# Side-chain replacements in a minibinder against a Deinococcus response regulator

Target, a response regulator from Deinococcus: MSPATGTQTQIQTQPHHVLLVDDSHGDAFLMESCIELAGVSLQLSVALDGVEALEFLARERQEGRQPELMLLDLNMPRMNGFEVLESLRNTQDYQDLWVVVLTTSNTQIDRARARALGTDIFITKPFGLAETTQLLRKIEAALQGQLPWAELQTPPA

Starting binder: MPPPPPPLSERSRERLYSVLDQIPFPPEVRAFLRSAVENAPEDAEDGLWEIFRDYFRAIKRARR

Modelled complex:
């Protein structure tokens, strides 16, 4: 970086990398579109099931590009969210990865099981564009250190 | 012969229509997408979202 006429001290801020693990193509589209339309500084990757998610994590780790946050749906075909959590718990490879559960269910059983597997932050899945934008802004703020992670928590009904 | 798949759920249809109303698709694209949603079976939902995404990415690219 060579200063030609002054400083080129341009801090290029890389968007924070978030992995969504959710079998809903609609959820993935809502997040992608809201990031673009609202200008949220996040890079979104999508895995449609737990197998895809673990393969993605392994590949990105090997290349030094691990996401900072996983948003994990519990209900997925093939390999569900609890199986993903169990796999992550059985290794030391992902200690720096934040894992947040997305849930459409308010069942105490699901929350307790996820908590026992090391995940304490639960977010109600957003329905539409407005709710998705609000969630993404909170995630952005938390990744920037401007909001405590506990503030993402959806209160129990 | 297996029975035809059920139609899109009301929740899924409502979500798809809400997106059509709020994203600035070109009018001919919006009309096409609305028609595609109107008669879609439940098992087409994922494909519909992929089509929405493809057209959205095309709009995004055209705005640059």
């Amino acid at each position: 970086m060579s200063p030609a006429t002054g400083t080129q001290t341009q801090i290029q801020t890389q968007p924070h990398h978030v992995l969504l693990v959710d079998d809903s193509h609609g959820d993935a589209f809502l997040m992608e579109s809201c990031i673009e339309l609202a200008g949220v500084s996040l890079q979104l990757s999508v895995a449609l099931d737990g197998v895809e998610a673990l393969e993605f994590l392994a590949r990105e780790r090997q290349e030094g590009r691990q996401p900072e946050l996983m948003l994990l749906d519990l209900n997925m075909p093939r390999m569900n969210g609890f199986e993903v959590l169990e796999s992550l718990r059985n290794t030391q490879d992902y200690q720096d990865l934040w894992v947040v559960v997305l849930t459409t269910s308010n069942t105490q059983i699901d929350r307790a099981r996820a908590r026992a597997l090391g995940t304490d932050i639960f977010i109600t899945k957003p329905f539409g564009l407005a709710e998705t934008t609000q969630l993404l802004r909170k995630i952005e703020a938390a990744l920037q250190g401007q909001l405590p992670w506990a503030e993402l928590q959806t209160p129990p009904a | 012969m297996p029975p035809p798949p059920p139609p899109l759920s009301e929740r899924s249809r409502e979500r798809l229509y809400s997106v059509l109303d709020q994203i600035p698709f070109p009018p001919e694209v919006r009309a096409f997408l609305r028609s595609a949603v109107e008669n879609a079976p439940e098992d087409a939902e994922d494909g519909l979202w992929e089509i929405f995404r493809d057209y959205f990415r095309a709009i995004k690219r055209a705005r640059r």

All structures and changes in binding described here are computational predictions, and none has been checked by experiment.

## The face around target His25 and Phe29

Design 1 introduces W49L, R53E and R64Y into the starting binder, our first reference, and is predicted to bind far more weakly. In the reference, binder Trp49 covers target His25, Gly26 and Phe29, Arg53 lies against target Phe29 and Glu32, and Arg64 only grazes target Glu36. The variant has no reliable pose, but leucine offers less surface, and Glu53 might repel target Glu32.

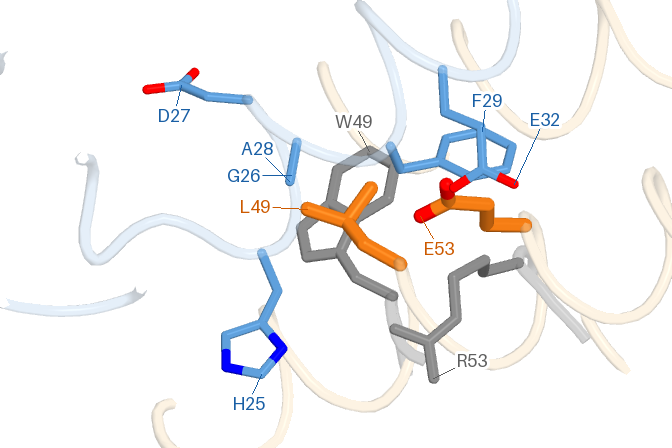
W49L and R53E laid onto the reference pose near target His25, Phe29 and Glu32, with old side chains gray, new ones orange and target residues blue. Each close-up shows one of several predicted models, with close polar atoms joined by dashes; the discussion ignores those that don't recur across predictions.

Design 2 pairs D46Y with W49L and is predicted to diminish binding sharply. Binder Asp46 and Trp49, both in helix 3, originally rest on target His25, and the variant cannot be placed with confidence. The recurring loss of tryptophan is a plausible cause, though the bulky tyrosine may contribute.

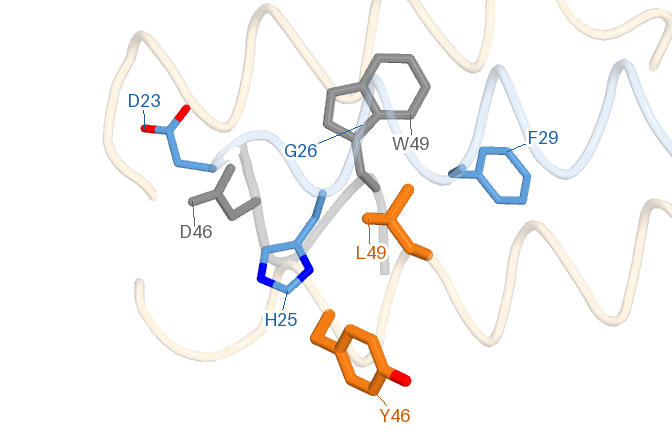
W49L and D46Y beside target Asp23, His25, Gly26 and Phe29.

Design 3, with I23A and R53F, is predicted to impair binding severely. The binder's loop residue Ile23 and its Arg53 both meet target Phe29 in the reference. No dependable pose emerges, perhaps because alanine reaches less far and phenylalanine lacks a charge to complement target Glu32.

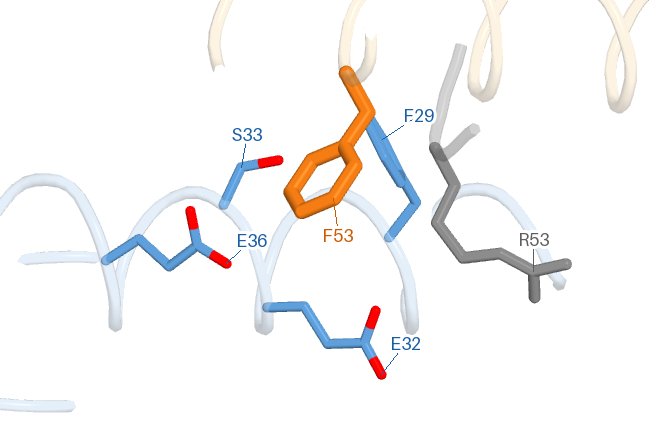
R53F near target Phe29, Glu32, Ser33 and Glu36.

Design 4 combines W49H, F52N and F56W and is predicted to bind much more weakly. All three original aromatics touch target Phe29, with binder Phe56 extending to target Ser33, Glu36 and Leu37. The new arrangement is uncertain, but two smaller, more polar side chains and one larger ring could spoil the fit around Phe29.

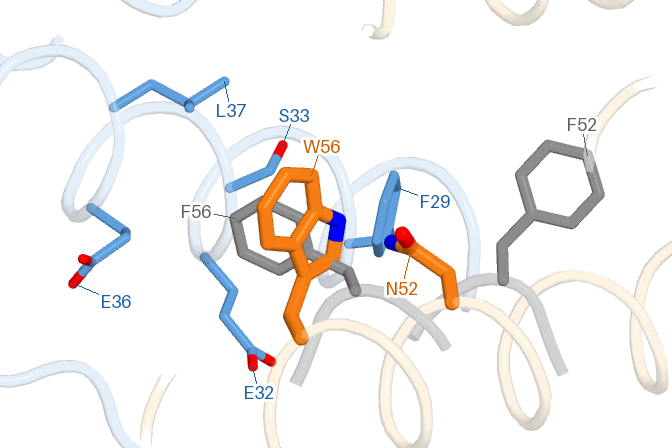
F56W and F52N laid onto the reference pose by target Phe29, Ser33, Glu36 and Leu37.

## Around target Leu37, Phe127 and Leu129

In design 5, Q22W and R53N are predicted to diminish binding greatly. Binder Trp22, in helix 1, keeps the glutamine's contact with target Leu129 and adds Ser33, Cys34 and Leu37, which binder Pro24 now also touches. However, Asn53 keeps only target Phe29, losing Glu32. The binder also loses hydrogen bonds from Arg15 to the target Phe127 backbone and from Glu50 to target His25, plus Arg57's salt bridge to target Glu32. The added packing apparently cannot offset these losses.

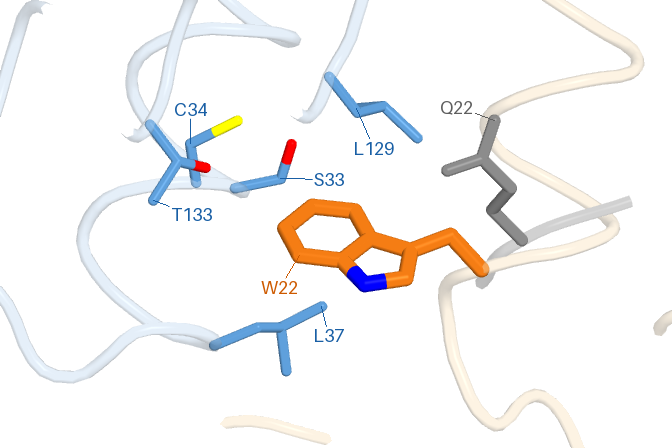
Q22W among target Ser33, Cys34, Leu37 and Leu129.

Design 6 carries Q22F, F52V and F56Y and is predicted to bind more weakly. Binder Phe22 adds target Leu37 to its Leu129 contact, and Val52 still touches target Phe29. Tyr56 retains target Phe29 and Ser33 and hydrogen-bonds to Glu36, but leaves Leu37, while binder Lys60 stops packing against Glu36. The hydrogen bond may be poor compensation for lost packing. The starting binder remains the reference.

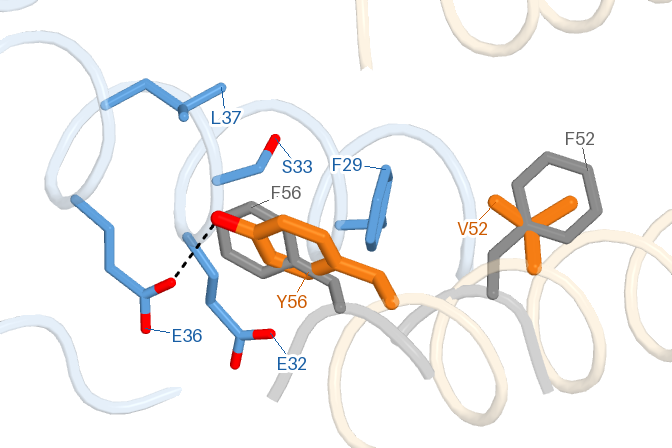
F56Y and F52V near target Phe29, Ser33, Glu36 and Leu37.

Design 7 makes the replacements S18E and I59M, which are predicted to boost binding. Binder Ser18 has no lasting target contact, whereas the longer glutamate brushes target Phe127, Gly128, Leu129 and Ala130. Position 59 makes no stable contact with either side chain. The extra reach may help, although such light contacts explain little. This design becomes the reference.

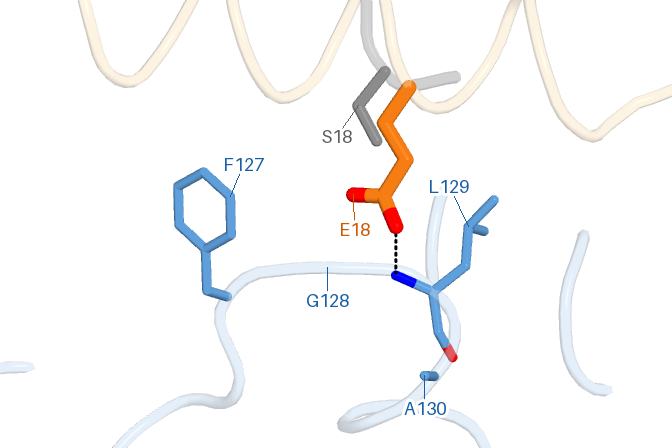
S18E alongside target Phe127, Gly128, Leu129 and Ala130.

Design 8 adds E14S, R15K and R53Q and is predicted to impair binding heavily. In the reference, binder Glu14 skims target Phe127 and Arg53 lies on target Phe29. Binder Arg15 forms a salt bridge with target Asp27, packs against Phe127 and hydrogen-bonds to its backbone. The variant's pose is unresolved. Lysine keeps the charge but lacks arginine's flat, branched tip, so it may be unable to serve both partners.

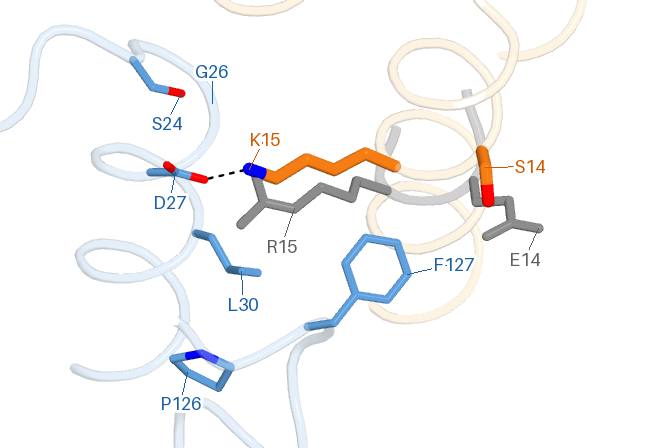
R15K and E14S near target Asp27, Pro126 and Phe127.

## Along the target helix from His25 to Leu37

Design 9, carrying V19Y, R53T and F56K, is predicted to bind far more weakly. Each replaced residue originally contacts target Phe29, and no trustworthy pose remains. Tyrosine could crowd that ring, threonine could fall short of it, and lysine puts a charge where binder Phe56 met the greasy target Leu37.

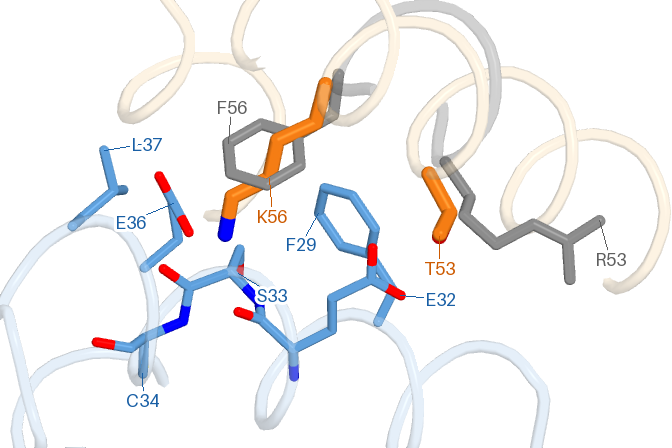
F56K and R53T laid onto the reference pose near target Phe29, Glu32, Glu36 and Leu37.

With E28D and K60R, design 10 is predicted to improve binding. Binder position 28, in helix 2, has no persistent target contact before or after. Arg60 preserves the lysine's packing and salt bridge with target Glu36. Arginine may pair better with the carboxylate, but the unchanged contacts do not explain the gain. Both replacements pass into the new reference.

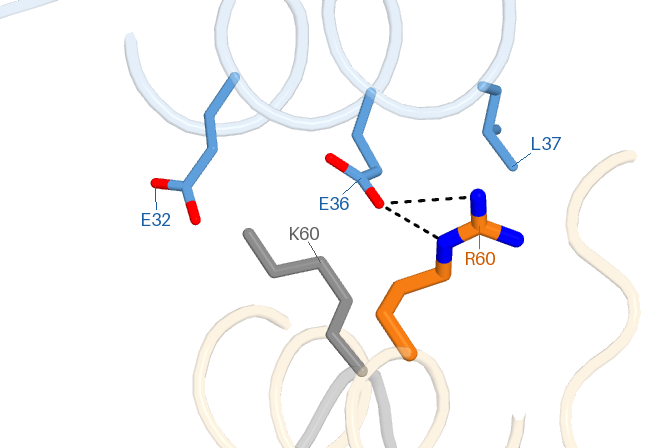
K60R beside target Glu32, Glu36 and Leu37.

Design 11 tries R53N and F56S and is predicted to diminish binding drastically. Both shorter side chains retain only target Phe29. Position 53 loses target Glu32, and position 56 loses target Ser33, Glu36 and Leu37, which probably leaves this stretch of helix poorly covered.

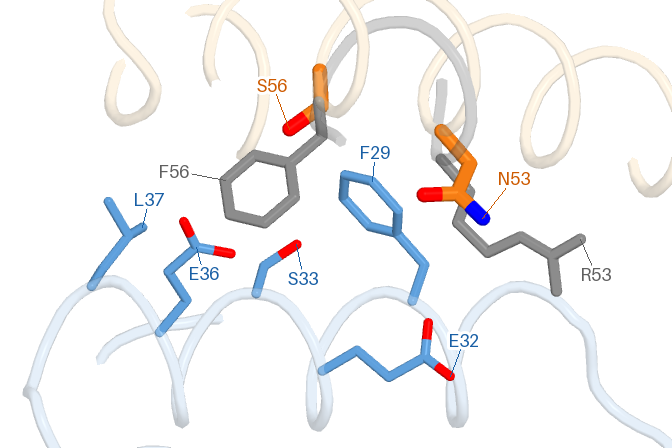
F56S and R53N facing target Phe29, Glu32, Ser33, Glu36 and Leu37.

Design 12 brings together E14L, L16M and D46N and is predicted to bind more tightly. Binder Leu14 touches target Phe127 as the glutamate did, now with a nonpolar side chain suited to the ring. Position 16 still has no consistent target contact. Asn46 stays against target His25 and gains a hydrogen bond to its backbone, which an amide can donate and a carboxylate cannot. Binder Glu18 also gains a hydrogen bond to the target Leu129 backbone, and Arg53 a salt bridge with target Glu32. The three replacements, whose effects cannot be separated, enter the reference together.

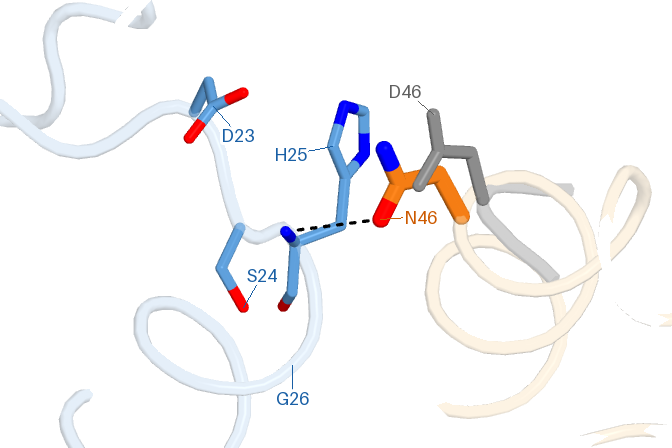
D46N next to target Asp23, Ser24, His25 and Gly26.

## Contacts on either side of target Phe29

In design 13, E18K and N46H are predicted to impair binding greatly. Binder Glu18 sits near the like-charged target Glu131, so lysine might seem attractive. Yet Lys18 lies against target Phe127, giving up the Gly128 contact and the Leu129 backbone bond. His46 still touches and hydrogen-bonds to target His25, but no longer through the backbone. Binder Arg15 gains target Leu30 and Ile23 gains target Leu129, while Arg53 loses its packing on target Glu32. The backbone bonds may matter more than the charge reversal.

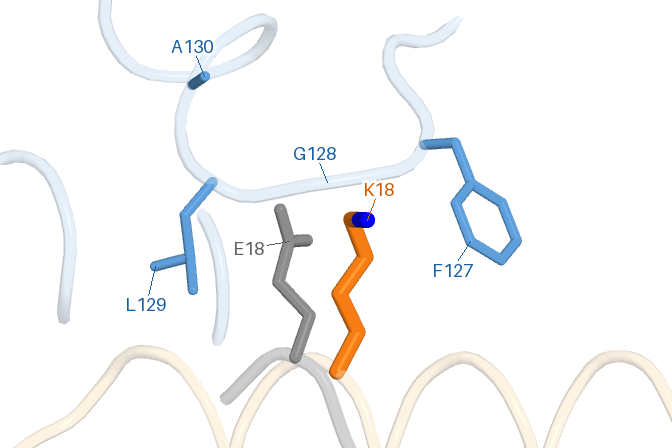
E18K beside target Phe127, Gly128, Leu129 and Ala130.

Design 14, with E50N and F56N, is predicted to diminish binding. Binder Asn50 keeps a hydrogen bond to target His25 but loses the packing there. Asn56 trades the phenylalanine's broad coverage for a hydrogen bond to target Ser33, and binder Arg53 loses both its packing and salt bridge with target Glu32. As in design 6, a polar bond seems not to make up for lost surface.

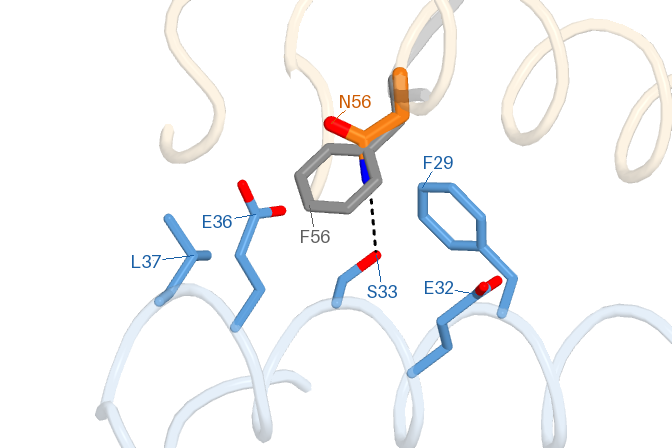
F56N near target Phe29, Ser33, Glu36 and Leu37.

Design 15 combines Q22Y and W49S and is predicted to bind much more weakly. In the reference, binder Gln22 rests on target Leu129, and Trp49 spans target His25, Gly26 and Phe29. As with every design that replaces Trp49, no convincing pose is found. This suggests the large ring matters, although it is never replaced alone.

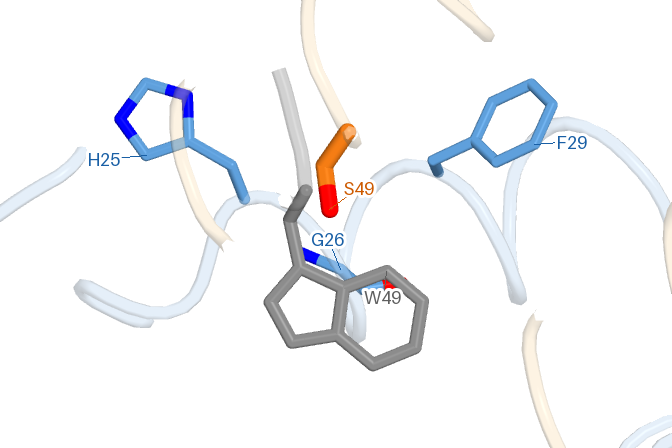
W49S opposite target His25, Gly26 and Phe29.

Design 16 introduces F52W and F56H and is predicted to impair binding severely. Both new rings touch target Phe29, but His56 misses target Ser33, Glu36 and Leu37. Binder Val19 and Trp49 gain target Leu30, and Arg53 hydrogen-bonds to target His25. Meanwhile, binder Glu18 loses its bond to target Leu129, Glu50 its bond to His25, and Ile23 its contact with Leu37. The altered ring sizes may shift the whole interface.

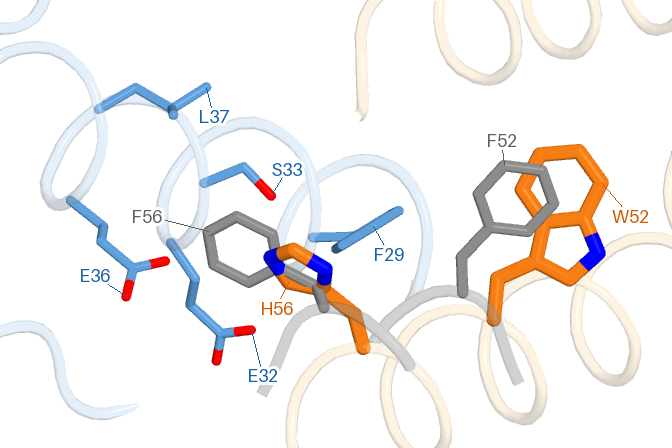
F56H and F52W near target Phe29, Ser33, Glu36 and Leu37.

## What the target wants from a binder

The best overall is design 12, which carries E14L, L16M, S18E, E28D, D46N, I59M and K60R. It has a confidently modelled interface and is predicted to bind far more tightly than the starting binder.

Final binder: MPPPPPPLSERSRLRMYEVLDQIPFPPDVRAFLRSAVENAPEDAENGLWEIFRDYFRAMRRARR

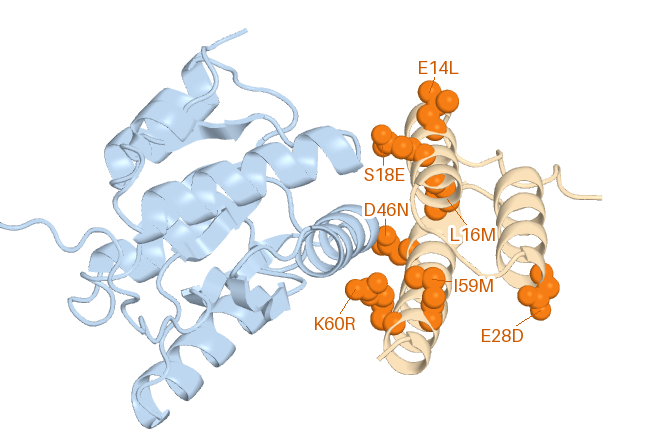
The final complex, with the target pale blue, the binder pale orange and side chains that differ from the start as orange spheres.

The predictions favor a nonpolar cradle for target Phe29, formed by binder Val19, Ile23, Trp49, Phe52 and Phe56. Trp49 extends it toward target His25, and Phe56 toward target Leu37. Around it, they favor positive binder side chains facing the target's acids: Arg15 at Asp27, Arg53 and Arg57 at Glu32, and Arg60 at Glu36.

At the edges, the favored design rests binder Arg11, Leu14 and Arg15 on target Phe127, and Gln22 on target Leu129. It also makes hydrogen bonds to the target backbone, from Arg15 to Pro126 and Phe127, Glu18 to Leu129, and Asn46 to His25, which binder Glu50 also engages.

The predictions argue against shrinking Trp49, replacing Arg53, or swapping Phe56 for a polar or differently sized side chain. Aromatics at binder position 22 also appear only in designs predicted to bind more weakly. Because every design changes several residues at once, these preferences are inferred from combinations.